Engineer: The target is a bacterial acylneuraminate cytidylyltransferase: MRVVAIIQARMGSTRLPGKVLMPLSGVPVLEHVVQRVRACATVNEVVVATSNDVTDDVLADWCNRHEVEVFRGSLTDVLDRYYHCAERYSADAIVRITADCPAVDPLVIDGVVSAFLADSFDLFYLGGEFPDGLDCAVFSKEALSRAWREATLPSEREHVGPYITNHPEIFKIGQLIKFHGLSHHRWTLDEPRDLSFLQVIFSRLNASGTHIFHSEEVLQLLQREPEILNINGGIVRNEGLLKSVAADGEMG

The starting nanobody, numbered sequentially along its chain, is: QVQLVESGGGLVQAGDSLRLSCAASGLTSSSYDMGWFRQAPGREREFVASINWDGNSDYGTDSVKGRFAISRDNAKNTMYLQMNSLKPEDTAVYYCAAWDSGNPSVAKFYWGQGTQVTVSS

Folding the sequences together gives this model.
């Protein structure tokens, strides 16, 4: 089974323009994400999926200079971009990663992928009360293809997986529960305060730039120095999802 | 089955207050986030406010922030929206929503039937 990790990335961001190429301890955020996903034992190929819009030319150029596979597709129809990228790279299973997660944990991704591969799942994901920024979902090519053909809601097209979870009678779905009580943690990059938080984490755990720390190390640091959480505390999770769901039209 | 039942809507005058409630049942996880959306006649549905399990909240626009306050009582599986200094433009059907997990790739939303709020000038 060919497992392709697709890292969606765009320069556009309302709250932090150009965030995916901002330096974090001297290394672009996107480079951190690529290196960490490449450290997965279960992933055969890593591809950055960006848009055809001219504002993302700089991302495609960065990928080419750094020998990172890049695919360009729809700006707004993220499900379409994922489907066509999966076709181009002959994926049997697709791992969805967003480029705003520089602290993504390859051990967590491997756990989700391994659980997906243990049976005939259509979707397997990291669930429960995990830190924002550890997001991971794995799709069968068949389920991704069906979602691409049939999804009509803005939230389904933007977030890839909701068509599948909206139709549990059709799809075999599982989840990995690894974290408890950590939903208020923000390890993602959407706001300037998030960058400040991540700068502290990376300076403490990856000062040399050669160590891939894991989520357990971050949690141990935050247990010793809980005030670090205050740097980006109180920011509500998943703002983009709530906006797209509002746009889905009539309820139920 | 997850059920969300809104209450507390009504007809009020500009400047009045209302408190909306949303009672949830059938939730199997304590990790559900909850929120309010509204739809005014002839307009698209919009996000009003959300609250996560830990009590952290967000608001859709600056015009509702400072006038509206979202809260929840996890022991009762009930969410509230305190609406102060109501204006005619707040007139809408208000919908309660709940969704599991912070993983946007897999978000599943549960919706209430809505409660009408009408603010006369």

Analyst: All the structures and binding effects here are computed predictions, not measurements.

Engineer: Does S31R/F109I leave the nanobody binding better or worse than the starting sequence?

Analyst: Worse, by prediction. The binder's Phe109, in CDR3, rests against the target's helical Leu241, Leu242 and Val245, while Ser31 in CDR1 only grazes target Glu129. The mutant has no reliable pose. Isoleucine may cover that hydrophobic patch less well, though Arg31 could also be responsible. The start remains the parent sequence.

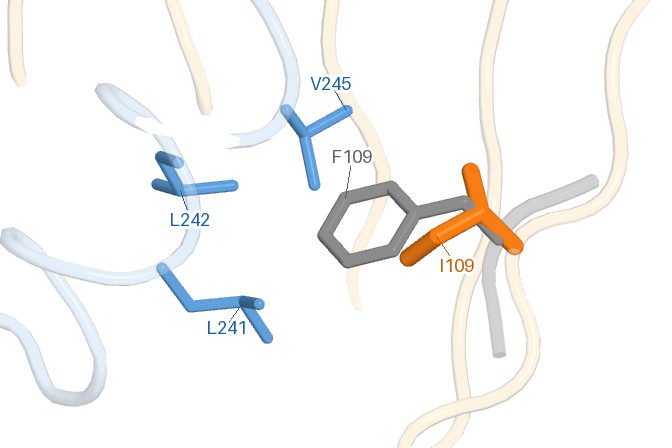
F109I beside target Leu241, Leu242 and Val245, with the old side chain gray, the new one orange and target residues blue. Throughout, dashed lines are the polar contacts of just the one model drawn; only those that persist from model to model count as bonds in the text.

Engineer: Can I order N56L/N103D without worrying about losing binding?

Analyst: Yes, binding is predicted to improve. In CDR3, Asn103 hydrogen-bonds to the backbone of target Leu126 and Cys136. Asp103 instead forms a salt bridge with target Arg96, which may outweigh its closeness to the target's negative Asp135. In CDR2, Leu56 settles against target Gly234 and Val236, which Asn56 only brushes. Either replacement could help, and both enter the parent sequence.

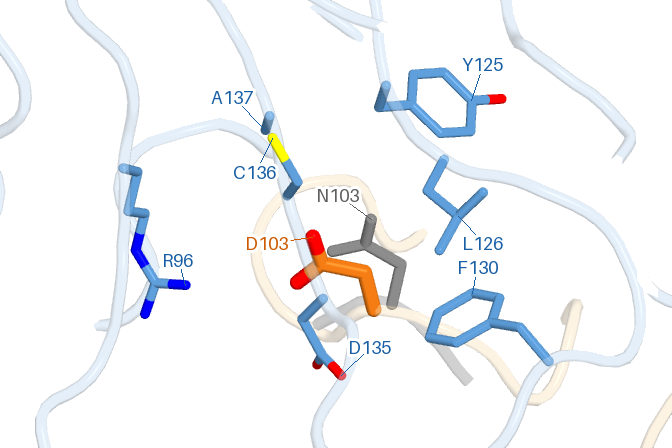
N103D with target Arg96, Leu126, Asp135 and Cys136.

Engineer: Is it correct to say that D103Q/P104T outperforms the parent sequence?

Analyst: No, it is predicted to underperform. Gln103 recovers the hydrogen bonds to target Leu126 and Cys136 but gives up the Arg96 salt bridge. Pro104 touches target His159, Asn238 and Leu241, whereas threonine keeps only Leu241. Losing the charge, proline's rigid ring or both plausibly explains the drop.

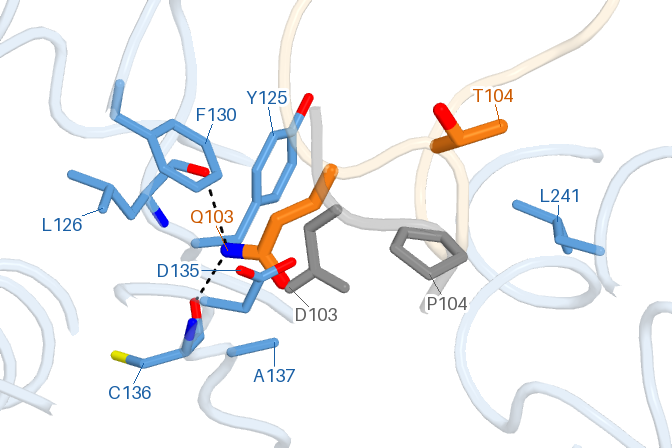
D103Q/P104T with target Leu126, Asp135, Cys136 and Leu241.

Engineer: Tell me whether M34L/N52D/L56N/G102K binds better or worse than the parent sequence.

Analyst: Better in the predictions, so it becomes the parent sequence. Binder positions 34 and 52 make no lasting target contact before or after. The restored Asn56 keeps target Gly234 but loses Val236. Lys102 trades glycine's backbone hydrogen bond to target Asn238 for glancing contacts, and binder Ser30 gains a hydrogen bond to target Glu129. These contacts don't clearly explain the gain.

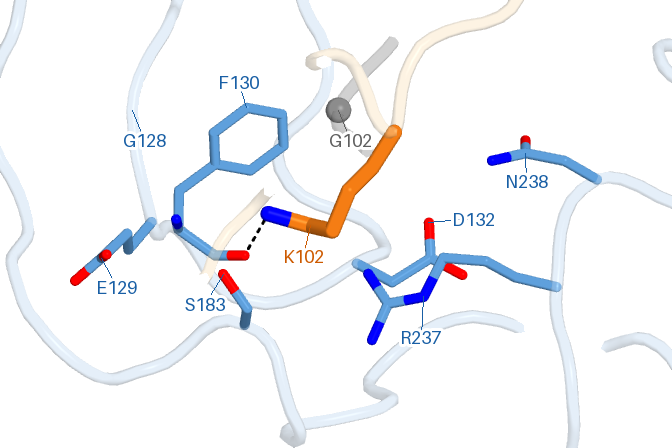
G102K with target Glu129, Asp132, Ser183 and Asn238.

Engineer: Can I order K102W/F109W and expect to keep binding?

Analyst: No, predicted binding drops sharply, and no dependable pose emerges. Lys102 only skims target Asp132, Ser183 and Asn238, while Phe109 already fits against the target's hydrophobic helix. Two tryptophans may be more bulk than CDR3 can accommodate there.

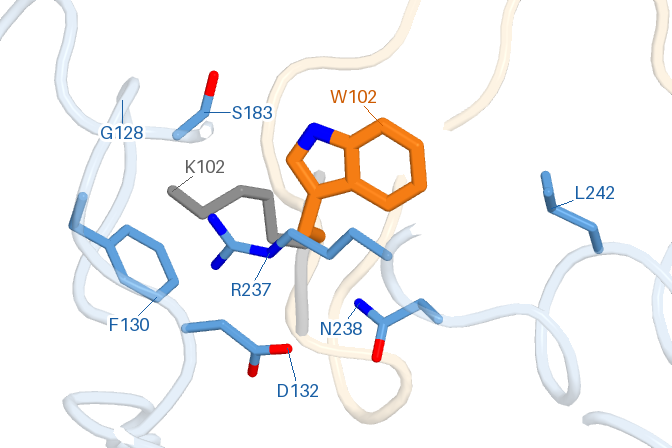
K102W with target Asp132, Ser183 and Asn238.

Engineer: Would you say P104S/S105G outperforms the parent sequence?

Analyst: No, it is computed to fall far behind, with no trustworthy pose. In the parent sequence, Pro104 lies against target His159 and Leu241, and Ser105 touches target Arg96 and shares a backbone hydrogen bond with Gly161. Removing proline and adding glycine probably loosens the loop that holds these contacts in place.

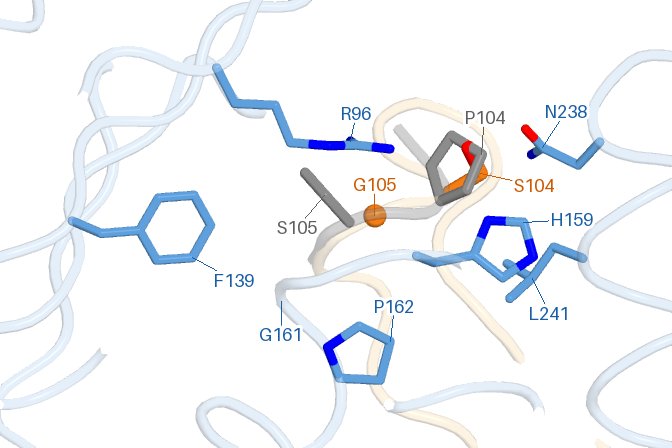
P104S/S105G with target Arg96, His159, Gly161 and Leu241.

Engineer: Tell me whether K102M/S105Y leaves the nanobody holding the target more or less tightly than the parent sequence does.

Analyst: Much less tightly, as modelled, and the mutant cannot be placed with confidence. The small Ser105 sits close to target Arg96 and Gly161, where a tyrosine ring may not fit. Methionine also removes the charge at binder position 102, so crowding is only one possible cause.

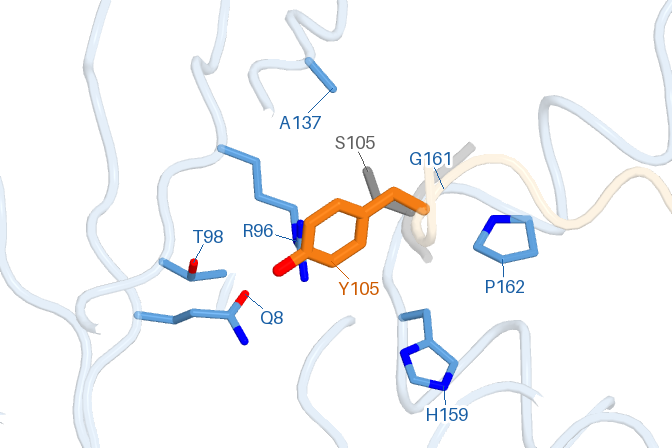
S105Y laid onto the parent sequence's pose, with target Arg96, His159 and Gly161.

Engineer: Is D54R/K102R safe to order without losing binding?

Analyst: No, expect a large drop in predicted binding. Both old side chains make only light contact. Arg54 in CDR2 now leans on target His184, and Arg102 meets target Phe130, Ser183 and Arg237, adding hydrogen bonds. However, it brings positive charge near Arg237, and binder Ser30 loses its bond to target Glu129. Those costs may outweigh the added contact.

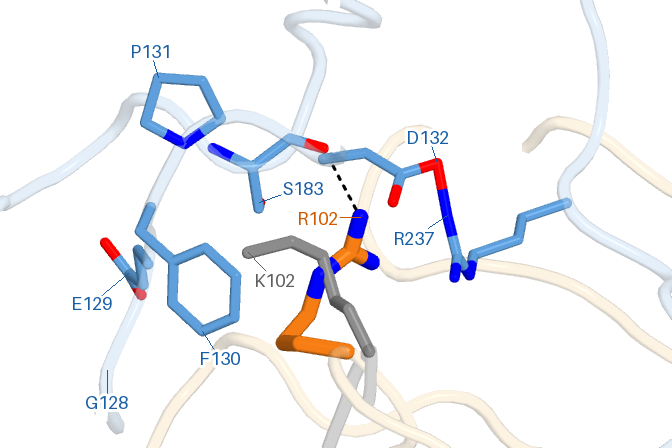
K102R with target Phe130, Ser183 and Arg237.

Engineer: Is it fair to say S29Y/W99M/D103R/V106I beats the parent sequence?

Analyst: No, it is predicted to do far worse and has no credible pose. Arg103 would put a positive charge where aspartate pairs with target Arg96, a likely penalty. But the mutant also alters Trp99 against target Leu242, Val106 against target Leu123 and Tyr125, and Ser29 near target Glu129, so the cause is unresolved.

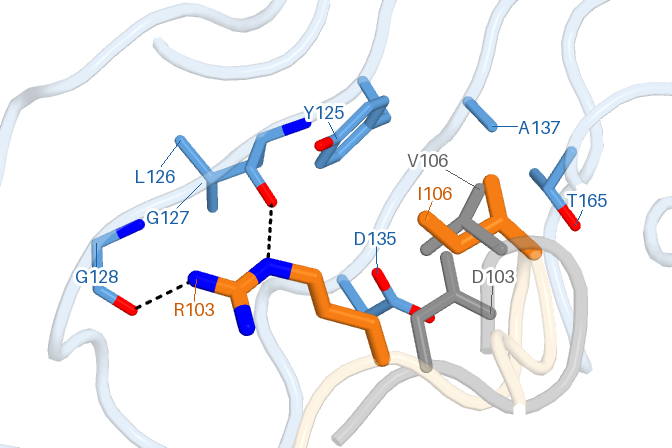
D103R/V106I with target Tyr125, Asp135 and Thr165.

Engineer: Tell me whether D58E/K102L/D103N/S105Y comes out better or worse than the parent sequence.

Analyst: Far worse in predicted binding, without a settled pose. Asn103 cannot form the salt bridge to target Arg96, and Tyr105 may again crowd that region. Lengthening Asp58, which rests on target Val236, or replacing Lys102 could also contribute.

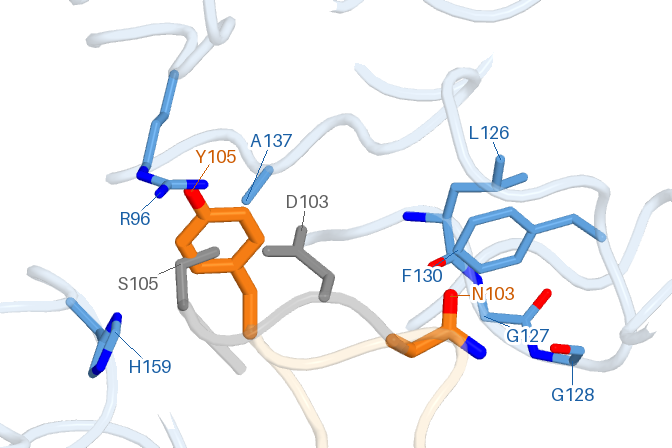
D103N/S105Y laid onto the parent sequence's pose, with target Arg96, Leu126 and His159.

Engineer: Can I order N56D/D58G without risking binding?

Analyst: No, binding is expected to drop. Asn56 contacts target Gly234, but aspartate finds no steady partner, and Gly58 hardly reaches target Val236, where Asp58 rests. CDR3 gains backbone hydrogen bonds to target Arg237 and Asn238, apparently too little to offset the lost CDR2 packing.

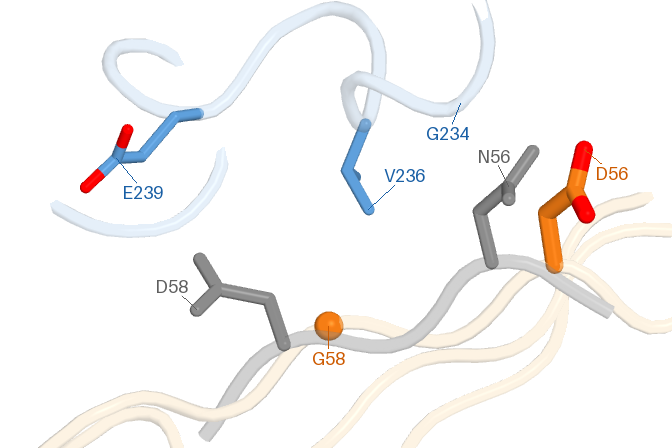
N56D/D58G with target Gly234, Val236 and Glu239.

Engineer: Is it correct that D54F/K102R/D103N/P104A outperforms the parent sequence?

Analyst: No, it underperforms in the predictions. Phe54 gains packing against target Ser183 and His184, and Arg102 adds contacts while approaching the target's positive Arg237. Asn103 exchanges the salt bridge for a hydrogen bond to target Leu126, and Ala104 loses proline's contact with target His159. The CDR3 changes may cost more than the new packing returns.

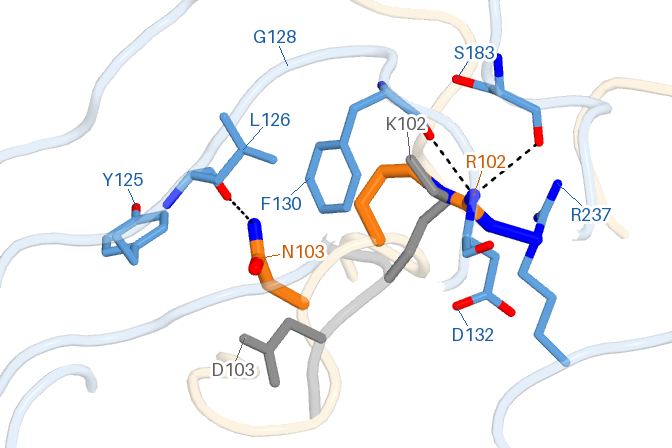
K102R/D103N with target Leu126, Phe130, Ser183 and Arg237.

Engineer: Does K102I/V106M bind the target better or worse than the parent sequence?

Analyst: Much worse, by computation, and its pose is uncertain. Compact Val106 sits against Leu123 and Tyr125 on a target strand, where the longer methionine may fit poorly. Branched Ile102 could also strain the loop.

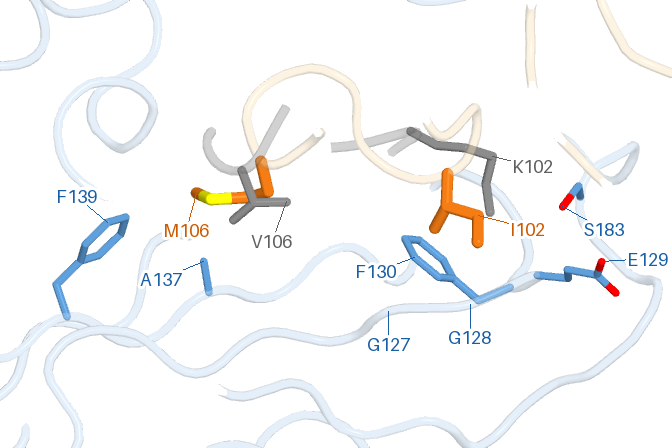
K102I/V106M laid onto the parent sequence's pose, with target Phe130, Ala137, Phe139 and Ser183.

Engineer: Can I order D54F/S57N without worrying about binding?

Analyst: Yes, predicted binding improves, making this the parent sequence. Phe54 lies against target His184, which aspartate only grazes, while binder position 57 stays at the edge of target Val236. Ring-to-ring packing is a plausible reason, though no mutant isolates it. The gain comes despite binder Ser105 and Ala107 losing backbone hydrogen bonds to target Gly161 and Thr165, respectively.

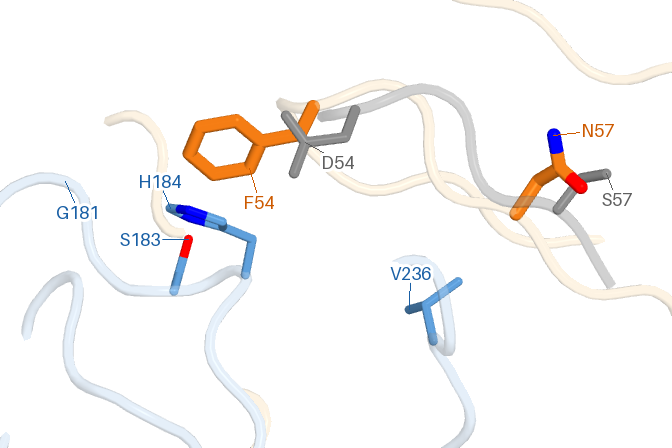
D54F/S57N with target Ser183, His184 and Val236.

Engineer: Would it be accurate to say F54V/W99S outperforms the parent sequence?

Analyst: No, its modelled binding is far weaker. Val54 loses target His184, although Ser99 still touches target Leu242. The pose shifts: binder Asp33 gains a salt bridge to target Arg237, but framework Arg45 loses its hydrogen bonds to the backbone of target Val245 and Ala246. One or both aromatic rings may help seat the nanobody.

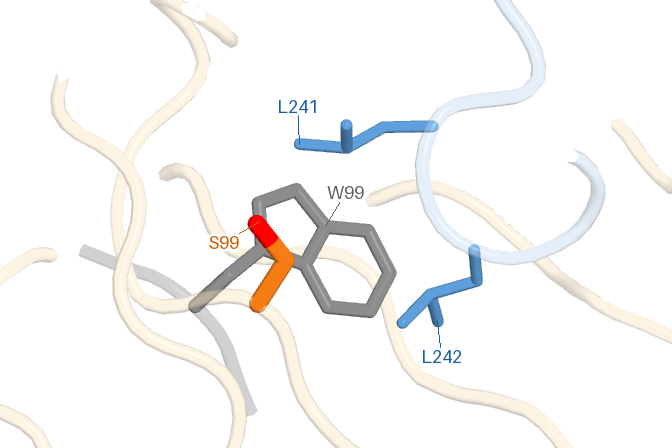
W99S with target Leu241 and Leu242.

Engineer: Tell me whether S30G/N56I binds better or worse than the parent sequence.

Analyst: Worse, by prediction. Ser30 hydrogen-bonds to target Glu129 through both side chain and backbone, and glycine keeps neither bond. Ile56 retains target Gly234 but loses Val236. Extra packing by binder Phe54 and Lys102 around target Ser183 seems not to compensate.

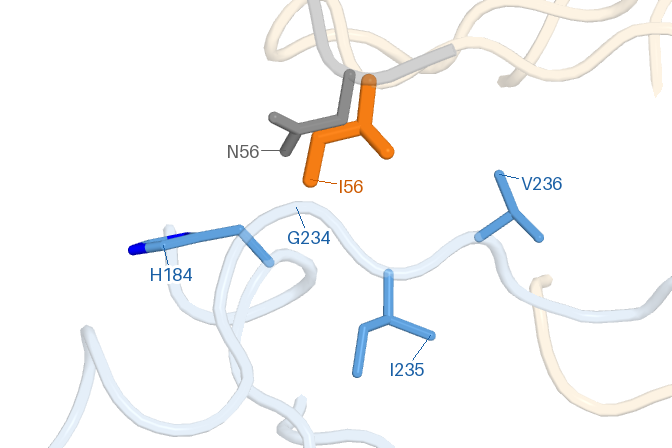
N56I with target Gly234 and Val236.

Engineer: Which design comes out best overall?

Analyst: The one carrying M34L/N52D/D54F/S57N/G102K/N103D, predicted to bind far better than the start and with a confidently modelled interface: QVQLVESGGGLVQAGDSLRLSCAASGLTSSSYDLGWFRQAPGREREFVASIDWFGNNDYGTDSVKGRFAISRDNAKNTMYLQMNSLKPEDTAVYYCAAWDSKDPSVAKFYWGQGTQVTVSS

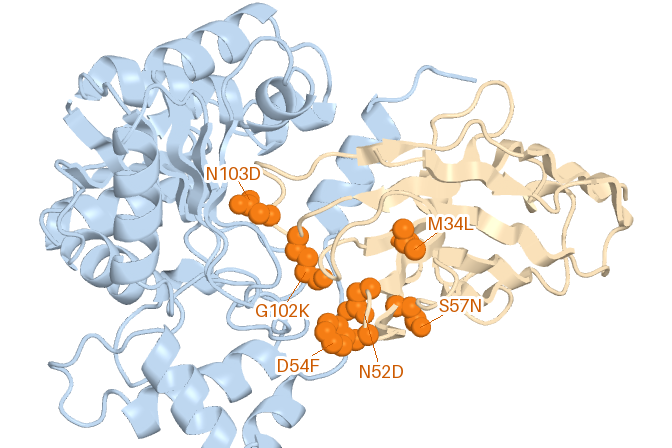
The whole final complex, with the target pale blue, the binder pale orange and side chains that differ from the start as orange spheres.

Engineer: What does this target want from a binder?

Analyst: Every mutant combines replacements, so individual preferences are inferences. In CDR3, the predictions favor Asp103 pairing with target Arg96, followed by rigid Pro104, small Ser105 and compact, hydrophobic Val106. They favor aromatic Trp99 and Phe109 against the target helix bearing Leu241, Leu242 and Val245, which framework Phe37, Arg45, Phe47 and Trp111 also engage.

Around that core, they favor an aromatic ring at binder position 54 against target His184, side chains at 56 and 58 that reach the target's Gly234 to Arg237 loop, and Ser30 hydrogen-bonding to target Glu129. In the final design, Asp58 forms a salt bridge with target Arg237.

They argue against removing the negative charge at binder position 103, loosening or enlarging positions 104 to 106, and exchanging Lys102 for arginine or a large hydrophobic residue, even where that adds contacts.